# Substitutions in a minibinder against a DUF4440 domain-containing protein

Target, a DUF4440 domain-containing protein from the Rhizobium/Agrobacterium group: MTAPKPLADHLLALETALQTREVRSSEEKLRELLAPEFREFGRSGLAYTFDDIVTHLVAETGQDDTSISDFSTTMLSDTIALATYRGTRVNDDGSRLFANRSSIWRLDPDGKWRMVFHQGTATE

Starting minibinder, 77 residues: SPYSEEEIKRFSDAELEAFVRQLIREFEDDSILPAKPAVFDEALFARFLEAIGITDPEVQARILRKAAELYEERARQ

Predicted structure:
């Protein structure tokens, strides 16, 4: 069930890349990492589609510091992985927000892993 | 929200600003791909307010005006 270390390292790198301005400011790079049917339930309970995310992110001019800890990966099938982790964001005033986050990654026919689903839950 | 909508209606401008700054922080961390948009997306922010239980139109309008001001201020910096 636990993902092989090379795959787990790869998925962590993809999750980390999604936190960079380079990826977040490029619709092309987002399409390399997010499936066209991507959906997310936010910390607030708001549901996001791929189009919501791309429109919001492409207009971005900056971001706060974010980090990933406690990253864990479980194979649900040969082509489906569940990633879970703790997300931390440091706001402009030094305050911190925490969330437990989960992602479902799929290996697509073109050989790329794409995120199909994400959900964050606020925590301490 | 730690505040009722009646309490929010009674906020001074300074109290409203502090509250809306915190709402913006939470909104910008709501998604896995948190963002600091250059242009205020009022429609998306209103959907966020509904999701967290702020539904009174007078309260929403006051919050949305303050959020727009804060986004414009940030864009000038």
């Amino acid at each position: 069930m636990t993902a092989p270390k090379p795959l787990a390292d790869h998925l962590l790198a993809l999750e980390t890349a999604l936190q960079t301005r380079e990826v977040r400011s490029s619709e092309e790079k987002l399409r390399e990492l997010l499936a066209p049917e991507f959906r997310e339930f936010g910390r607030s309970g708001l549901a996001y589609t791929f189009d919501d995310i791309v429109t919001h992110l492409v207009a971005e001019t900056g971001q706060d510091d974010t980090s990933i800890s406690d990253f864990s990966t479980t194979m649900l099938s040969d082509t489906i992985a569940l990633a879970t982790y703790r997300g931390t964001r440091v706001n402009d005033d030094g305050s911190r927000l925490f969330a437990n986050r989960s992602s479902i990654w799929r290996l697509d026919p073109d050989g790329k892993w794409r995120m199909v689903f994400h959900q964050g839950t606020a925590t301490e | 929200s730690p505040y009722s909508e009646e309490e929010i209606k009674r906020f001074s401008d300074a109290e409203l600003e502090a509250f809306v700054r915190q709402l913006i922080r939470e909104f910008e961390d709501d998604s896995i791909l948190p963002a600091k948009p250059a242009v205020f997306d009022e429609a998306l922010f209103a959907r966020f307010l509904e999701a967290i239980g702020i539904t009174d139109p007078e309260v929403q309008a006051r919050i949305l005006r303050k959020a727009a001001e804060l986004y414009e201020e940030r864009a000038r910096q």

The site on the target combined hydrophobic side chains (L18, F38, Y48, I53), arginines (R24, R43, R89, R101) and a turn at G42, R43 and S44. The binder met it with the end of helix 2, the following loop and one face of helix 3. The work was computational: structures and outcomes alike were computed, not measured by experiment.

Each mutant was made from and compared with the incumbent, the best design up to that point. Substitutions always refer to the binder.

## The target's S44 turn and the binder's helix 3

D30T with I52T was strongly disfavored by the calculation. Binder D30, at the start of the loop, had hydrogen-bonded to the backbone of target R43 and S44 and to the side chains of S44 and Y48. Binder I52, in helix 3, had rested against target S44. The mutant could not be placed reliably, and the effects of its substitutions could not be separated.

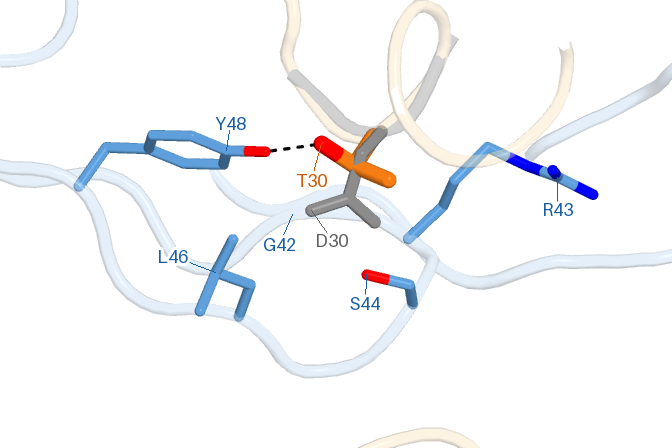
D30T near target R43, S44 and Y48, with the old side chain in gray, the new one in orange and target residues in blue. Here and below, any dashes link polar atoms that lie close in one sampled model; the description keeps to bonds found in a majority of the models.

D30A alone was a far poorer predicted binder, again without a dependable binding mode. An alanine side chain cannot accept hydrogen bonds, which suggested that the aspartate's carboxylate anchored the loop to the target's turn.

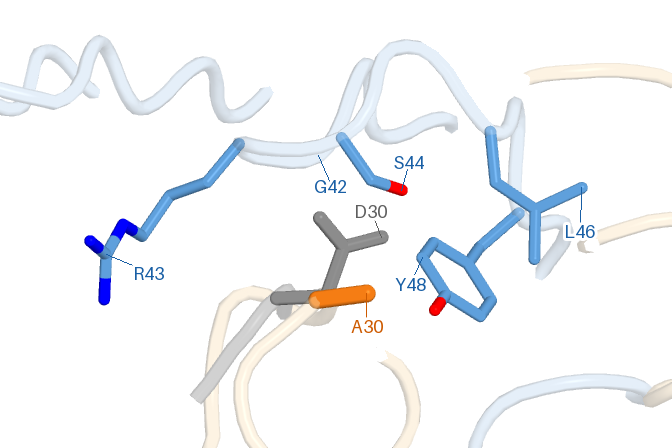
D30A beside target G42, R43, S44 and Y48.

R47M, in helix 3, left predicted affinity essentially unchanged and was not kept. Methionine still lay against target L46 but gave up the arginine's salt bridge to target D52 and hydrogen bond to the backbone of target A47. Those polar contacts appeared dispensable.

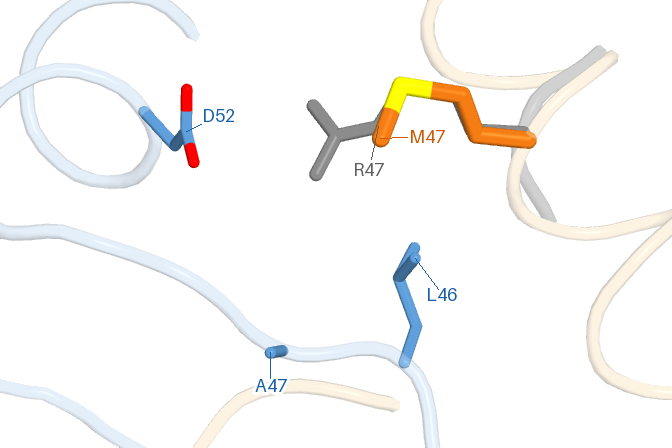
R47M with target L46, A47 and D52.

## The binder's loop and its flanking helices

R25D with P34L was expected to enhance affinity, and this mutant became the incumbent. In helix 2, binder R25 had formed salt bridges with target D92 and D93, whereas D25 made no persistent contact. In the loop, binder P34 had touched target R24 and R89, while the new leucine settled against target Y48, I53 and H56. Covering that largely hydrophobic patch was a plausible source of the gain, although neither substitution was tested alone.

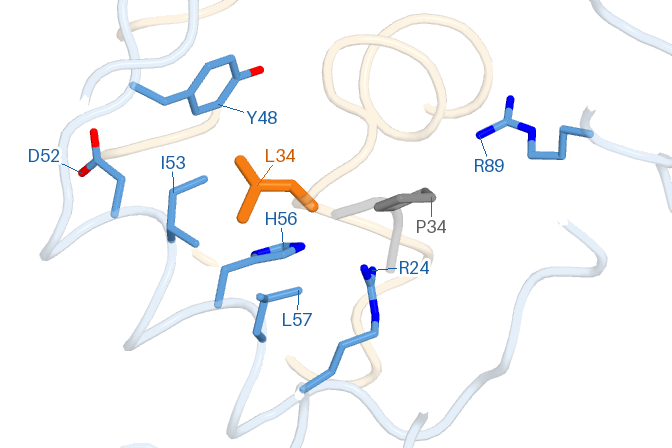
P34L among target R24, Y48, I53, H56 and R89.

K36R was neutral in the calculation and was not adopted. Either loop residue formed a salt bridge with target D92, as suited an exchange between long, positive side chains.

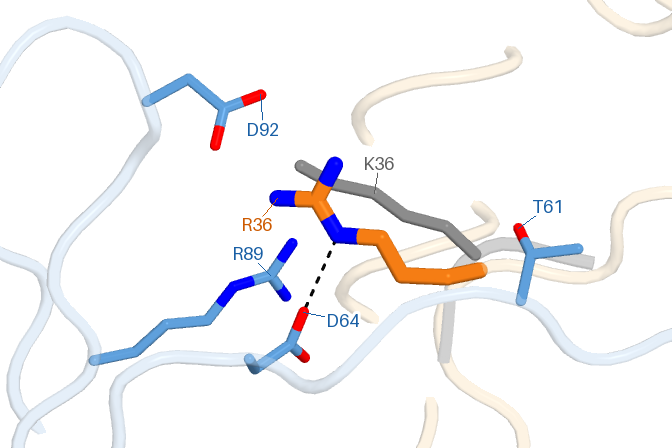
K36R near target T61, D64 and D92.

D30M was expected to reduce affinity sharply, and no reliable complex emerged. Methionine offered hydrophobic bulk where the target's turn presented hydrogen-bond donors, probably leaving them unsatisfied.

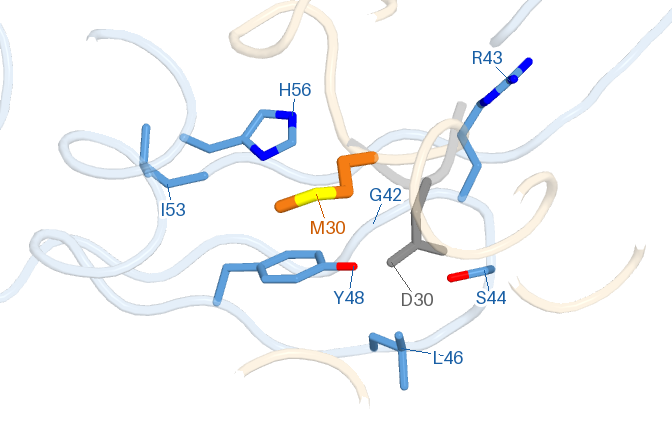
D30M beside target R43, S44, L46 and Y48.

The combination of A35N, A38N, L44R and A51M was heavily disfavored. The loop asparagines added hydrogen bonds to target E60, D64 and T61, while in helix 3 binder R44 paired with target D52 and binder M51 reached target G45. Elsewhere, the salt bridges from binder D29 to target R43 and from binder K36 to target D92 disappeared, along with a backbone hydrogen bond to target R24. These exchanges did not clearly explain so large a decline.

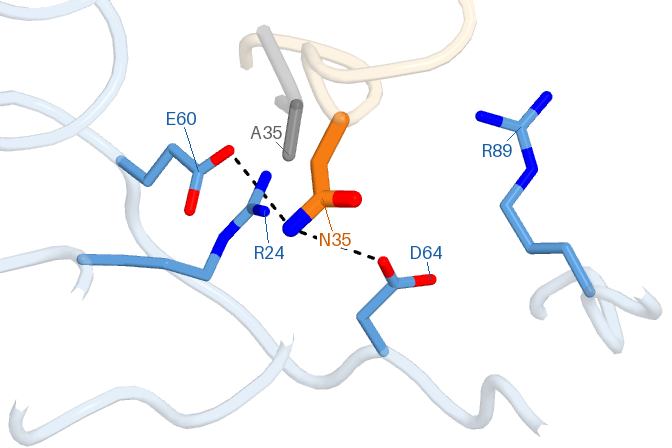
A35N with target R24, E60 and D64.

K36E made no appreciable difference to predicted binding, so the incumbent stayed. Reversing the charge removed the salt bridge to target D92, and a backbone hydrogen bond to target T61 appeared. A positive charge seemed unnecessary here.

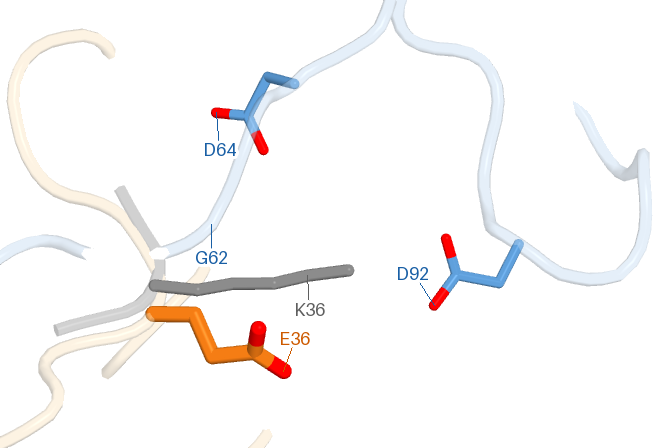
K36E near target G62, D64 and D92.

Together, D29N, D30G, F48M and A51E gave a much poorer predicted binder whose position on the target was uncertain. The mutant lacked the charge with which binder D29 had engaged target R43 and R89, and it altered the helix 3 residues facing target S44 and L46. Given the result for D30A, losing the D30 side chain might have been enough by itself.

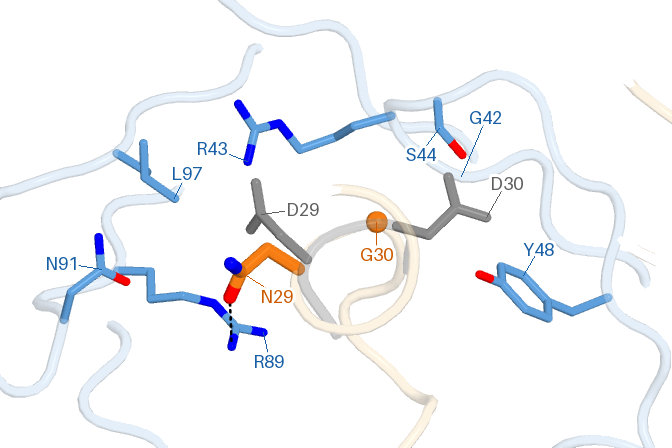
D30G and D29N among target R43, S44, Y48 and R89.

D30Y was strongly disfavored and yielded no trustworthy arrangement of the chains. Tyrosine can form hydrogen bonds, but a hydroxyl on a large ring apparently could not stand in for a compact carboxylate.

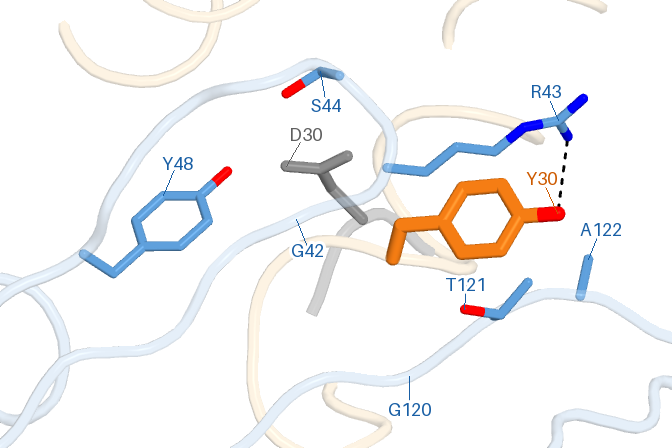
D30Y beside target G42, R43, S44 and Y48.

D30E was expected to reduce affinity, though less severely than the other replacements at this position. Glutamate kept the aspartate's hydrogen bonds, but binder S31 lost its contact with target Y48, and binder R47 its bond to target A47. The carboxylate seemed to preserve the binding mode, while the extra methylene probably disturbed the fit.

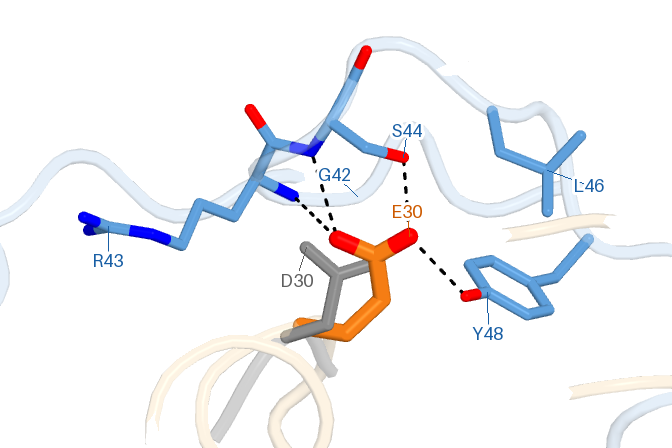
D30E with target G42, R43, S44 and Y48.

A38H, further along the loop, was neither favored nor disfavored and was dropped. Histidine leaned on target T61 as alanine had, so the larger side chain found no new partner.

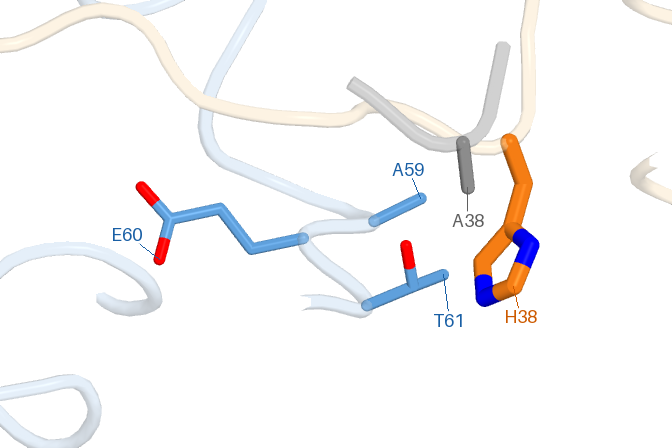
A38H next to target A59, E60 and T61.

K36S with R47P was predicted to bind about as well as the incumbent, which was retained. Binder S36 traded the salt bridge to target D92 for hydrogen bonds to target G62 and D64, and binder P47 kept only the contact with target L46. This agreed with the earlier tolerance at both positions.

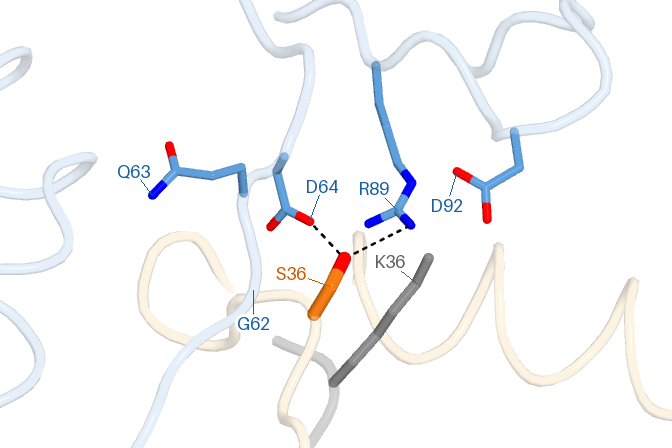
K36S near target G62, D64 and D92.

S31H with A51L produced a poorer predicted binder. Binder S31 had hydrogen-bonded to target E40 and touched Y48, whereas histidine bonded to target R89. Its binder neighbors D30 and I32 lost backbone hydrogen bonds to target R43 and E40, respectively. Binder L51 added a contact with target G45. A displaced loop was a reasonable explanation, but crowding from the leucine could not be excluded.

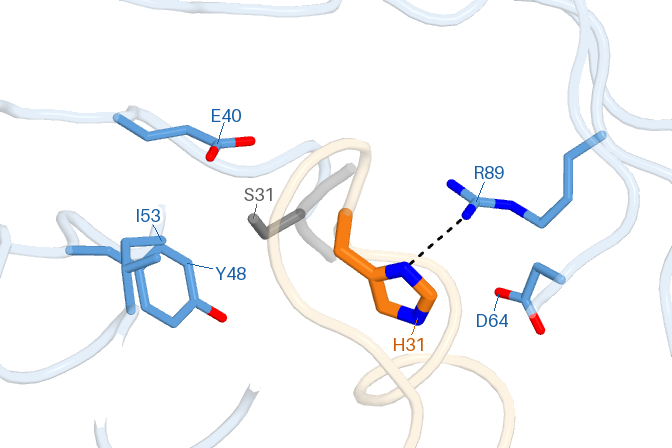
S31H among target E40, Y48 and R89.

E28S with P37Q had no clear effect on computed affinity and was not carried forward. Binder position 28 only grazed target R89 in either form. Binder Q37 added hydrogen bonds to target H56 and E60 where proline had simply rested on H56. Such bonds may merely have replaced those made with water.

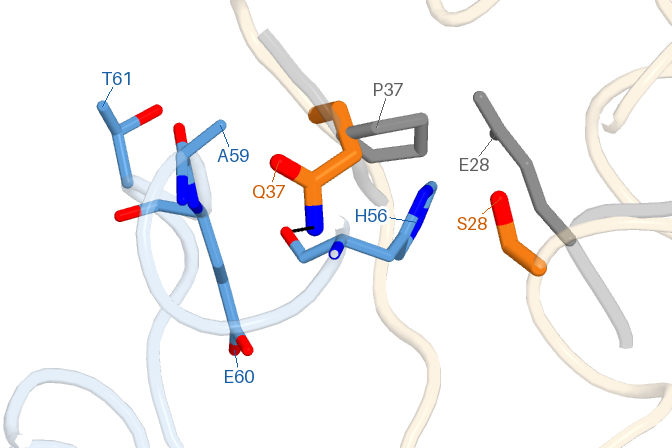
P37Q and E28S, shown with target H56, A59, E60 and T61.

## The target's strands around R101

I32A was favored by the calculation and became the incumbent. Binder I32 had lain against target R101 and H118. Alanine kept the backbone hydrogen bond to target E40 and exchanged the one to R24 for one to R101, while binder L33 gained contact with target H118 and binder L34 with target L57. The smaller side chain may have let the loop seat more comfortably.

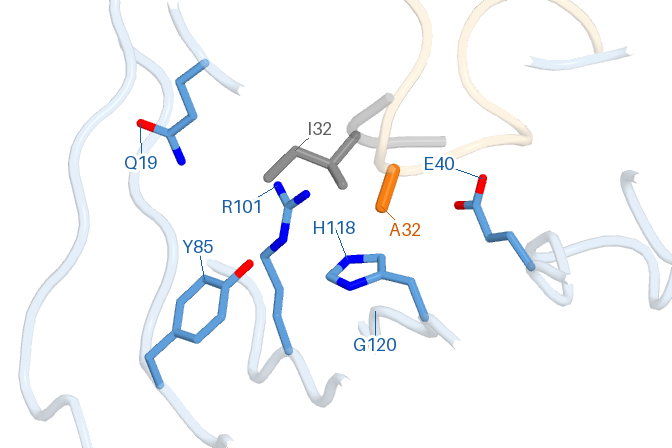
I32A beside target E40, R101 and H118.

L16V, D29F, A35S and K36R together made a better predicted binder, and all were carried forward. Binder D29, at the end of helix 2, had by then only brushed target R43. Phenylalanine spread across target R43, T66, G87 to R89 and L97 to A99, with its backbone bonded to R101. An aromatic ring suits such a surface of small residues, leucine and arginine side chains.

Binder S35 hydrogen-bonded to target R24 and E60, where alanine had engaged only E60. Binder R36 restored the salt bridge to target D92, and binder position 16 stayed clear of the target. The phenylalanine was the most conspicuous change, but its contribution was not isolated.

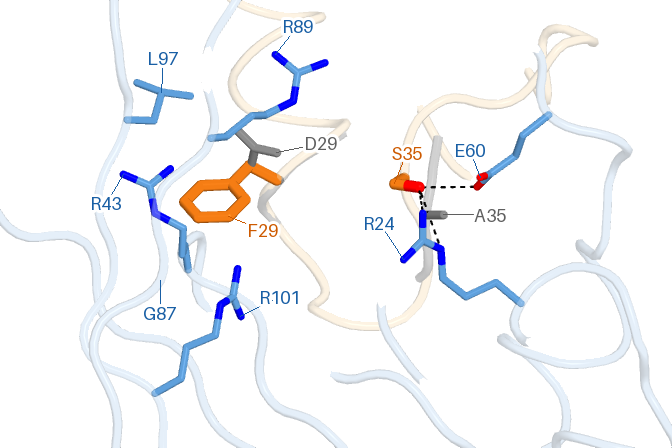
D29F and A35S with target R24, R43, E60, R89 and L97, the old binder superimposed on the new pose.

## The rim around target H56

P37V with D41Q was expected to reduce affinity and was set aside. Valine made fuller contact than proline had, touching target H56, A59 and E60. However, binder Q41 lost the hydrogen bond that D41 had made to target H56, and binder F29 lost contact with target T66. The missing hydrogen bond or a more flexible loop without proline could have been responsible.

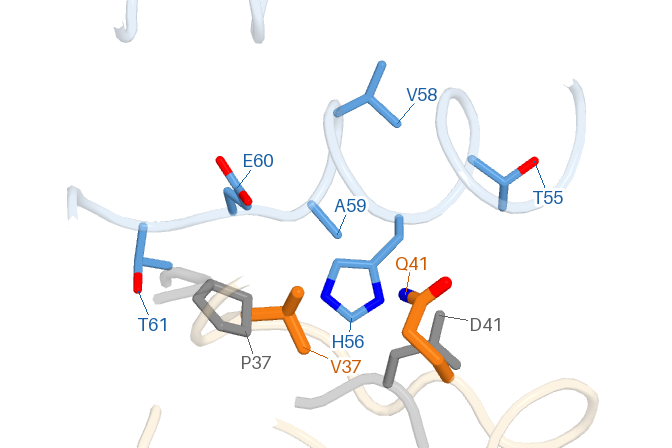
P37V and D41Q near target T55, H56, A59 and E60.

## The whole interface

The best design carried L16V, R25D, D29F, I32A, P34L, A35S and K36R. It was a far better predicted binder than the starting design, and its interface was modelled with confidence.

Final sequence: SPYSEEEIKRFSDAEVEAFVRQLIDEFEFDSALLSRPAVFDEALFARFLEAIGITDPEVQARILRKAAELYEERARQ

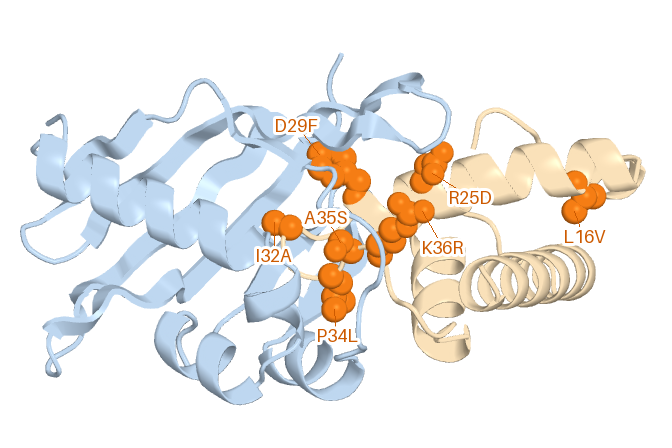
The final complex, with the target in pale blue, the binder in pale orange and side chains that differ from the start as orange spheres.

Above all, the predictions favored aspartate at binder position 30, bonded to target R43, S44 and Y48. Even glutamate fell short, and every mutant without a carboxylate there fared far worse. Nearby they preferred a small alanine to isoleucine at position 32, with the backbone bonded to target E40.

On the weaker evidence of combined substitutions, they favored an aromatic ring at binder position 29 against the target's strands, serine at 31 toward target E40, leucine at 34 on target Y48 and I53, and serine at 35 between target R24 and E60. Binder L33, never varied, occupied the hydrophobic patch of target L18, L34, F38 and I53.

Binder positions 36 and 47 tolerated quite different side chains, and extra polar contacts at the periphery were no guarantee of higher predicted affinity. Besides replacing D30, the changes the predictions argued against, each seen only in combination, were bulkier residues at binder positions 31 and 51 and the joint loss of P37 and D41.